An arginine on one helix of the target, a DUF6922 domain-containing protein, meets three acidic side chains at once in the starting complex with an antibody Fv. Every structure and binding effect here is predicted from computer-built interfaces, not measured.

Target: MANKLPRRFAKYFWDVDPKKIDLVVNDDYVIKRMLDLSETSGIKWLLKRYGVAKIKQVLRHSRGIKRKTAWFWMNVLNLPKEEIKCLRTPYQSTPFGV

Starting Fv: VH: QVQLQQWGAGLLKPSETLSLTCAVYGGSIRDNEWSWIRQPPGKGLEWIGEIDPGVGAYYNPSLKSRVTISVDTSKNQFSLKLSSVTAADTAVYYCARFGSGDGDGLDTNWGQGTLVTVSS VL: DVVMTQSPLSLPVTPGEPASISCRSSQSLLIVPGLSLLDWYLQKPGQSPQLLIYLGQDRASGVPDRFSGSGSGTDFTLKISRVEAEDVGVYYCMQSLNNRYTFGQGTKVEIK

That arginine is target Arg60, and its partners are heavy-chain Glu33, Glu50 and Asp52. Binder residues are labelled heavy-chain or light-chain, and all others belong to the target. Numbering is sequential along each chain and follows no antibody scheme.

## Heavy-chain 31 and 54

Are heavy-chain Asp31Arg and Gly54Tyr an improvement or a regression? A predicted improvement, and the pair becomes the running best. The aspartate in CDR-H1 only grazes Lys54 and Gln57. The arginine forms a salt bridge with Asp27 and hydrogen-bonds to the Val24 backbone, perhaps offsetting its closeness to positive Lys54. The tyrosine rests against His61, which heavy-chain Asp52 releases. Either substitution could be responsible.

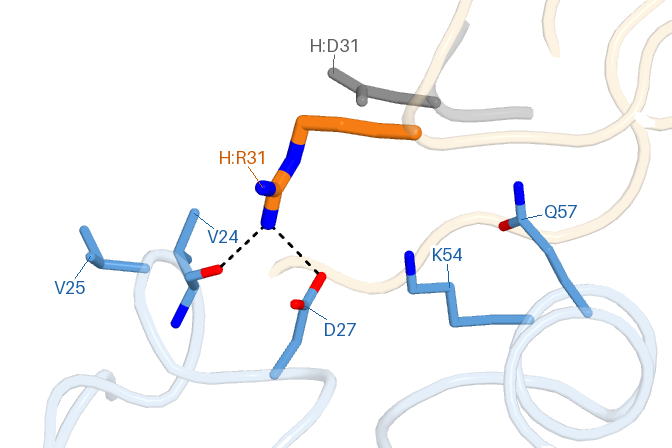
Heavy-chain Asp31Arg near Val24, Asp27 and Lys54, with the old side chain gray, the new one orange and target residues blue. Only one of the repeated predictions is pictured each time, with dashes for its possible hydrogen bonds; the text counts only contacts that most of the models share.

## Heavy-chain 31, light-chain 37

Up, down or flat: where do heavy-chain Arg31Ala and light-chain Leu37Ile send predicted binding? Down. Alanine gives up the arginine's salt bridge and hydrogen bonds, while isoleucine touches Val52 as leucine does. The lost arginine is the likelier cause.

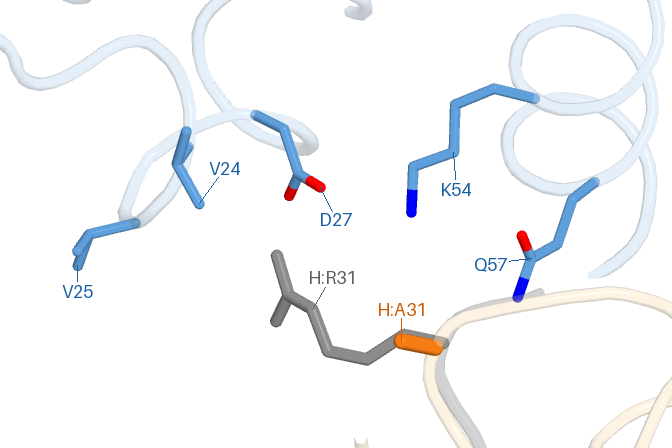
Heavy-chain Arg31Ala beside Val24, Asp27 and Lys54.

## Three loops together

True or false: heavy-chain Leu106Ser with light-chain Ile31Met, Val32Ile and Asn98Asp would favor binding? False; the prediction strongly disfavors it. The original residues touch a broad surface, including Tyr50, Leu47, Lys44 and Asn78. This candidate cannot be placed reliably on the target, so there are no new contacts to explain the loss.

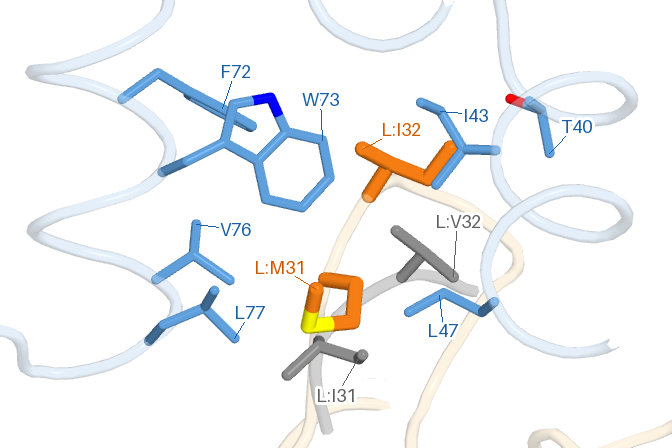
Light-chain Ile31Met and Val32Ile with Ile43, Leu47, Trp73 and Val76.

## Light-chain 97

With light-chain Leu97Arg, would the binder hold on more firmly? Yes, in the model, and the substitution is carried forward. Leucine in CDR-L3 lies against Leu77 and Asn78. Arginine hydrogen-bonds to the Val76 backbone, and its own backbone bonds to Asn78. Val76 sits near a helix end, where exposed carbonyls plausibly welcome a positive hydrogen-bond donor.

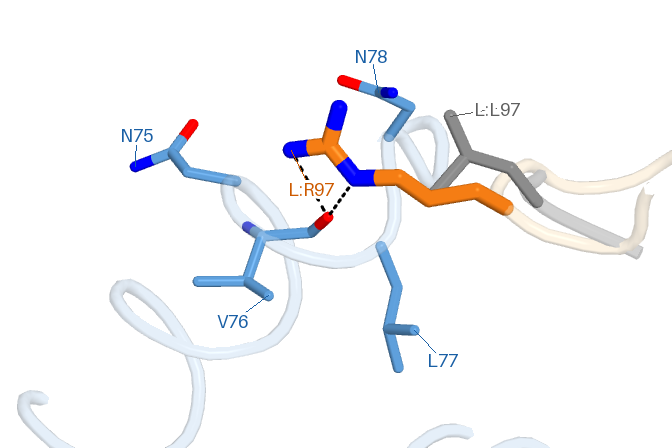
Light-chain Leu97Arg beside Val76, Leu77 and Asn78.

## Heavy-chain 31 and 103

How would you sum up heavy-chain Arg31Tyr with Gly103Leu? Greatly reduced predicted binding. Tyrosine merely brushes Lys54 and Gln57, forfeiting the Asp27 salt bridge, and the leucine in CDR-H3 finds no lasting partner. The candidate seems to surrender polar contacts without a hydrophobic fit in return.

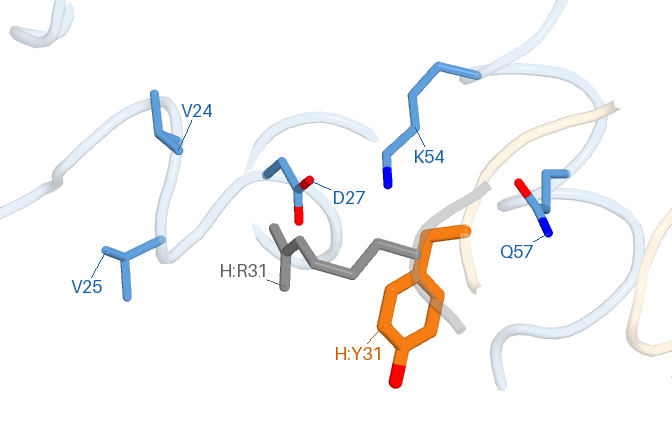
Heavy-chain Arg31Tyr near Asp27, Lys54 and Gln57.

## CDR-H3 and CDR-L1

Suppose we introduce heavy-chain Gly101Ser with light-chain Val32Leu, Leu35Ile and Ser36Asn: what happens? Predicted binding increases, and all four join the running best. Light-chain position 32 moves from Lys44 onto Thr40 and Ile43, while light-chain 35 trades Lys48 for Thr40 and keeps Lys44. The asparagine makes no steady contact, and the serine loses glycine's backbone hydrogen bond to Arg49. A better aliphatic fit along the helix may explain the gain, though no substitution is isolated.

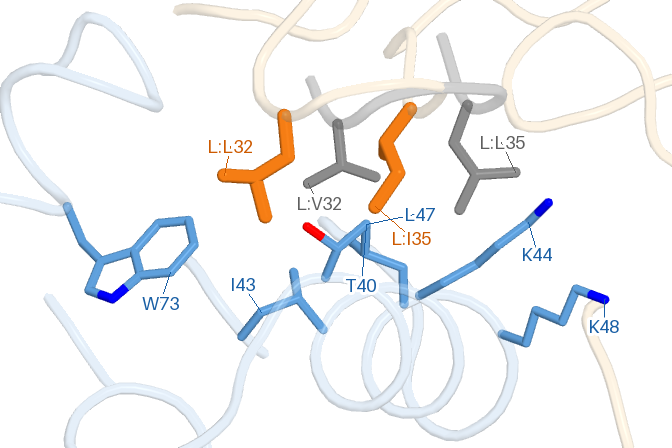
Light-chain Leu35Ile and Val32Leu against Thr40, Ile43 and Lys44.

## Heavy-chain 106

Is heavy-chain Leu106Ser alone an improvement or a regression? Neither; it is predicted to perform on par, and leucine stays. Serine abandons the packing on Lys48 and skims Arg49, while heavy-chain Glu33 gains a salt bridge to Arg60. The leucine's contact appears dispensable.

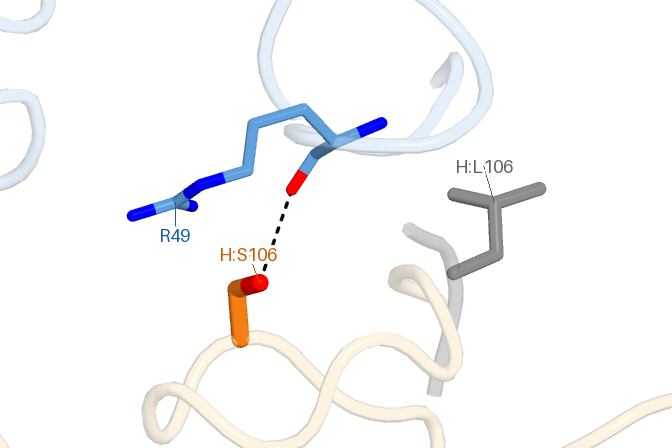
Heavy-chain Leu106Ser near Arg49, with the old binder laid onto the new pose.

## Heavy-chain 105

Does heavy-chain Gly105Asp move predicted binding up or down, or leave it flat? Flat, so it is not kept. Glycine hardly reaches Lys48, and aspartate engages nothing consistently. An acid near a basic surface presumably needs an actual partner to help.

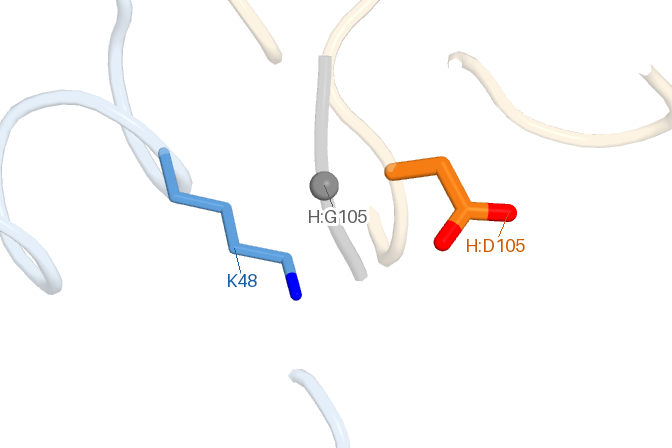
Heavy-chain Gly105Asp near Lys48.

## Three phenylalanines and a valine

True or false: heavy-chain Asp104Phe with light-chain Tyr54Phe, Leu55Val and Asn98Phe would favor binding? False; computed binding weakens. The heavy-chain phenylalanine picks up Ala2, and light-chain Phe54 retains Lys48. But the shorter valine loses Lys44, and light-chain Phe98 lacks asparagine's backbone-to-backbone hydrogen bond with Leu77. Either loss could matter.

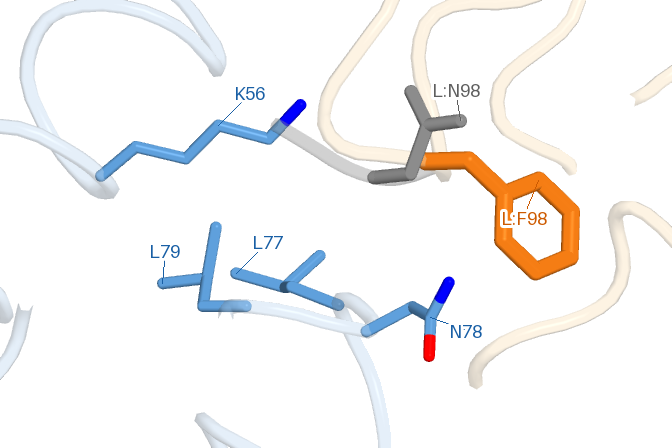
Light-chain Asn98Phe beside Lys56, Leu77 and Asn78.

## Heavy-chain 31, light-chain 35

Would heavy-chain Arg31Ile and light-chain Ile35Phe tighten the grip? No, the modelled grip is much looser. In this running best the arginine only grazes Val24, so a lost salt bridge cannot be blamed; its replacement makes a backbone hydrogen bond to Gln57. The phenylalanine reaches Leu47 and Lys48 but leaves Thr40, as does light-chain Leu32. The ring may displace the loop.

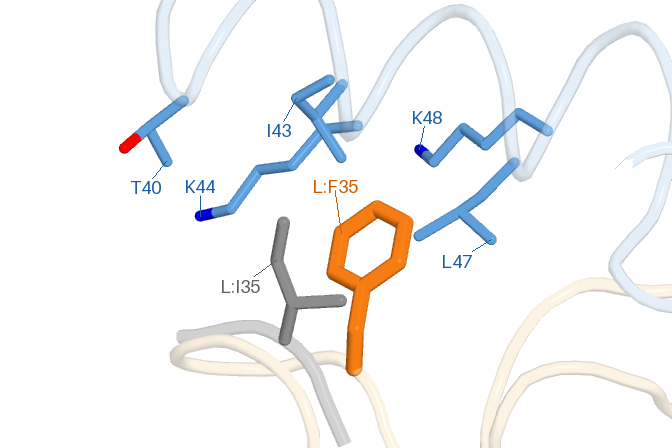
Light-chain Ile35Phe among Thr40, Lys44, Leu47 and Lys48.

## Heavy-chain 102

What is the consequence of heavy-chain Asp102Arg? Reduced predicted binding. Both side chains scarcely meet Arg49, so direct contacts explain little. Reversing a charge near this basic stretch may be unfavorable, and packing on Thr40, Lys48 and Ala53 is lost elsewhere.

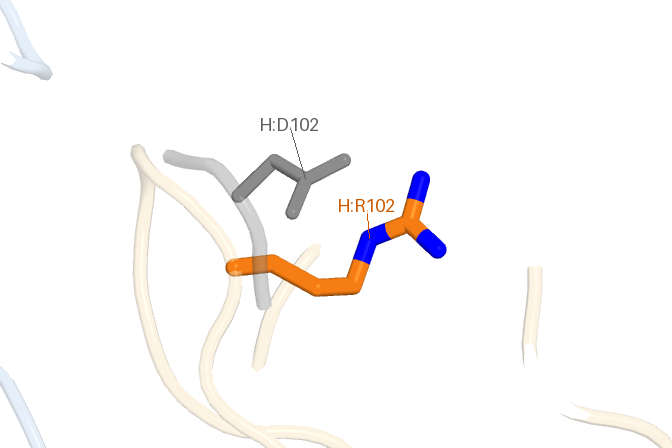
Heavy-chain Asp102Arg, with no target residue close enough to draw.

## Heavy-chain 58, light-chain 31

If we make heavy-chain Tyr58Phe and light-chain Ile31Phe, what happens to binding? It is predicted to decrease. The light-chain ring extends contact from Val76 to Leu47, Trp73 and Leu77. Without its hydroxyl, however, the heavy-chain ring loses the hydrogen bond to His61, along with packing there and on Gln57. That loss may outweigh the added hydrophobic contact.

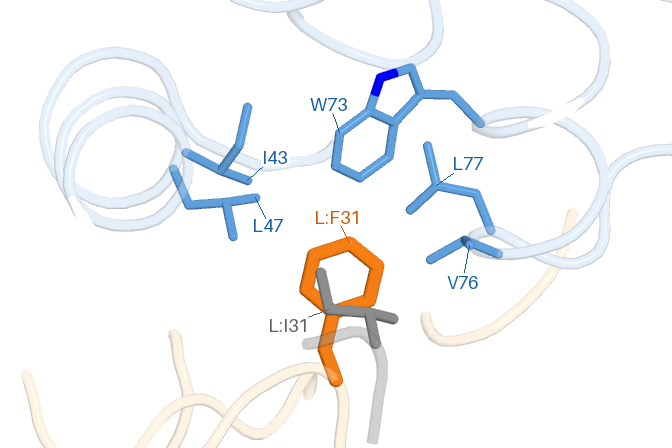
Light-chain Ile31Phe against Leu47, Trp73, Val76 and Leu77.

## Four aromatic substitutions

Improvement or regression: heavy-chain Arg31Trp and Ser100Tyr with light-chain Asp58Tyr and Asn98Phe? A large predicted regression. Neither heavy-chain ring settles on the target. Light-chain Tyr58 exchanges a salt bridge with Lys44 for packing on Lys48, and light-chain Phe98 again drops the Leu77 backbone bond. These rings seem poor replacements for polar links.

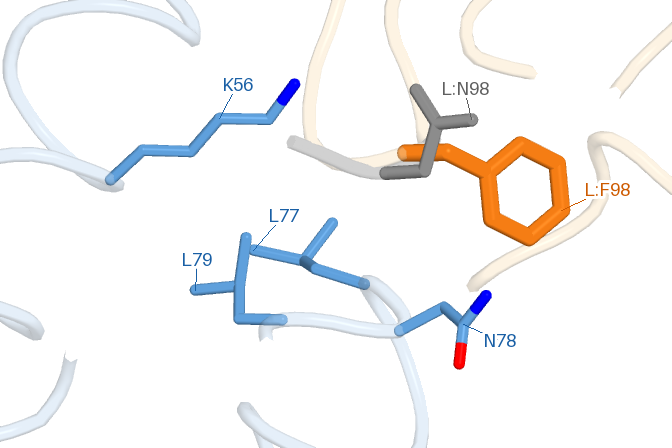
Light-chain Asn98Phe near Lys56, Leu77 and Asn78.

## Heavy-chain 58, light-chain 98

Up, down or flat for heavy-chain Tyr58Phe with light-chain Asn98Arg? Sharply down, by prediction. The His61 hydrogen bond disappears again. Arginine bonds to Asn78 but loses both of asparagine's backbone links, to Lys56 and Leu77, suggesting that this side chain influences how the loop's backbone sits.

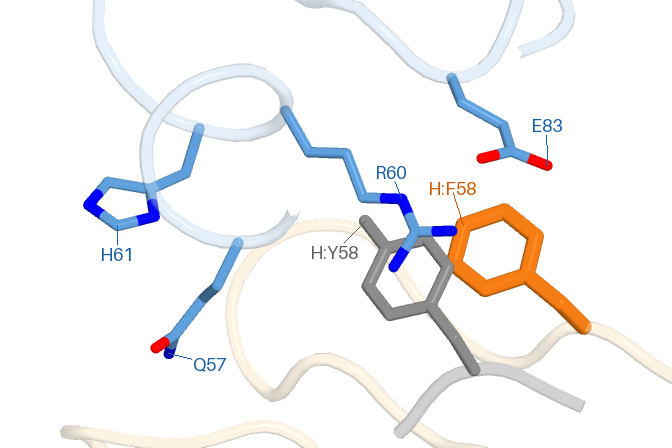
Heavy-chain Tyr58Phe beside Gln57, Arg60, His61 and Glu83.

## Four changes of charge

True or false: heavy-chain Glu33Asn, Tyr58Asp and Asp104Gly with light-chain Ser96Arg would favor binding? False; expected binding falls steeply. Aspartate replaces tyrosine's broad packing with a negative charge near Glu83, a likely repulsion, and heavy-chain Glu50 loses its bridge to Arg60. Asparagine trades glutamate's packing for a hydrogen bond to Gln57, glycine stays out of contact, and arginine adds Val52.

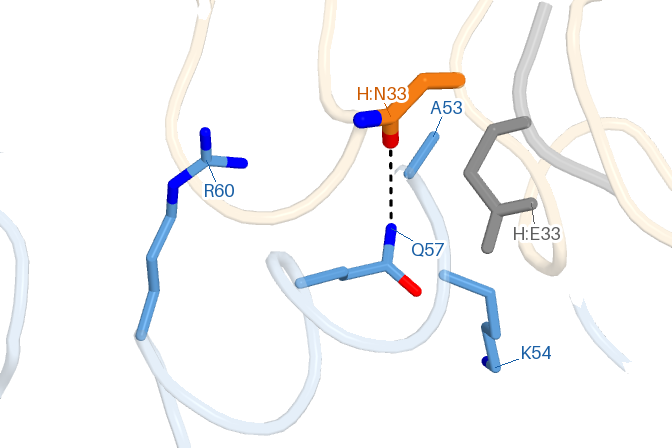
Heavy-chain Glu33Asn near Ala53, Lys54 and Gln57.

## Light-chain 54

Would light-chain Tyr54Phe alone hold the target more firmly? No, about as firmly as before in the model, so tyrosine remains. Either ring at this framework position lies against Lys48, suggesting that the hydroxyl contributes little.

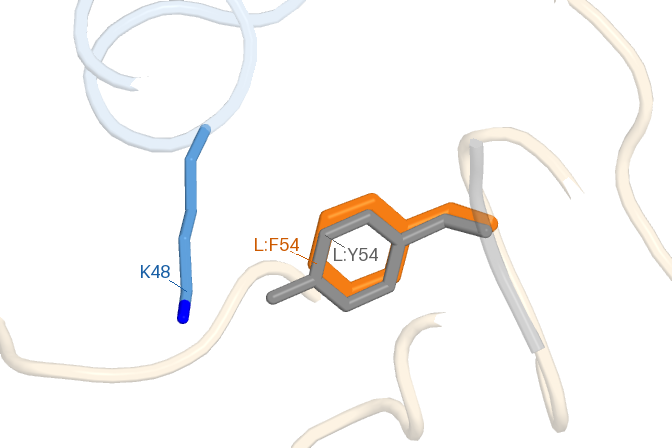
Light-chain Tyr54Phe against Lys48.

## Light-chain 97 revisited

What does light-chain Arg97Ser mean for binding? A large predicted reduction. Serine loses both the Val76 backbone hydrogen bond and the packing on Leu77. It can donate a hydrogen bond too, but is probably too short to reach.

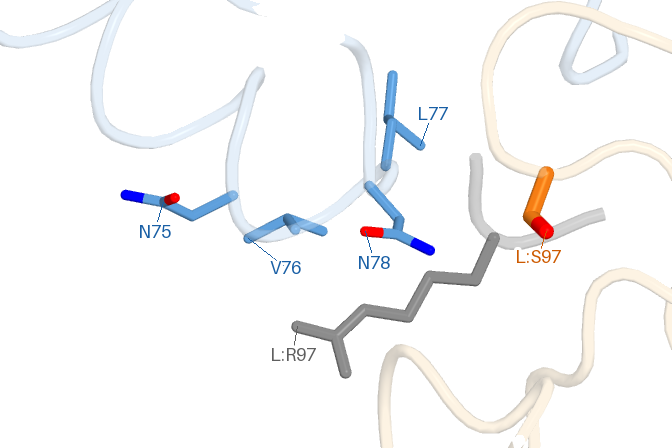
Light-chain Arg97Ser near Val76 and Leu77.

## CDR-H1, CDR-H3 and CDR-L2

What happens if we combine heavy-chain Glu33Val and Asp104Pro with light-chain Gly56Ala and Asp58Glu? Predicted binding stays put, as does the running best. Valine keeps Gln57 but loses Ala53 and Lys54, while the longer light-chain acid bridges to Lys48 as well as Lys44. Proline and alanine make little or no contact. Gains and losses may cancel.

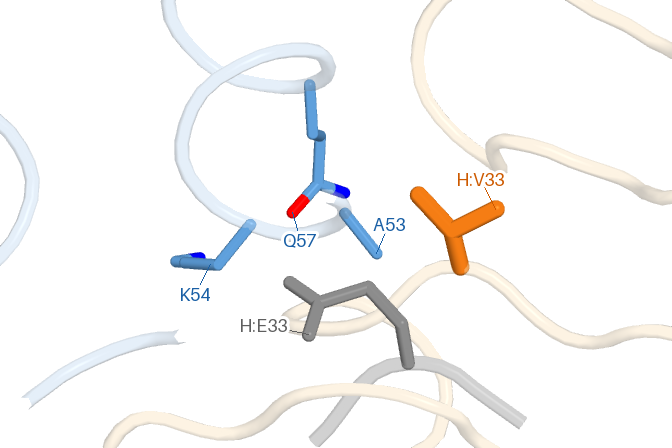
Heavy-chain Glu33Val beside Ala53, Lys54 and Gln57.

## What the target wants

The best design overall is the sixth candidate, with a confidently modelled interface and far better predicted binding than the start. It carries heavy-chain Asp31Arg, Gly54Tyr and Gly101Ser, plus light-chain Val32Leu, Leu35Ile, Ser36Asn and Leu97Arg.

Final Fv: VH: QVQLQQWGAGLLKPSETLSLTCAVYGGSIRRNEWSWIRQPPGKGLEWIGEIDPYVGAYYNPSLKSRVTISVDTSKNQFSLKLSSVTAADTAVYYCARFGSSDGDGLDTNWGQGTLVTVSS VL: DVVMTQSPLSLPVTPGEPASISCRSSQSLLILPGINLLDWYLQKPGQSPQLLIYLGQDRASGVPDRFSGSGSGTDFTLKISRVEAEDVGVYYCMQSRNNRYTFGQGTKVEIK

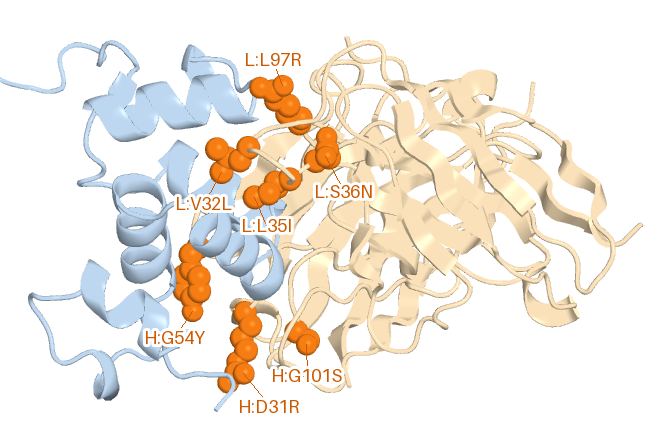
The final complex, with the target pale blue, the binder pale orange and side chains that differ from the start as orange spheres.

The predictions most clearly favor arginine at light-chain 97, reaching the Val76 backbone, since it beats both leucine and serine in single substitutions. Evidence from combined substitutions also favors light-chain Asn98 for its backbone bonds, aliphatic light-chain Leu32 and Ile35 around Thr40, and heavy-chain Tyr58 against Arg60 and His61. Every candidate that replaces heavy-chain Arg31 fares worse, although its final contacts do not explain why. Acids at heavy-chain 50 and 52 and light-chain 58 complete the modelled interface by pairing with Arg60, Lys54 and Lys44.

The predictions tolerate serine at heavy-chain 106 and phenylalanine at light-chain 54. They argue against arginine at heavy-chain 102 and, less directly, against an acid facing Glu83, bulky residues at light-chain 98, and aromatic rings added at the expense of hydrogen bonds or salt bridges.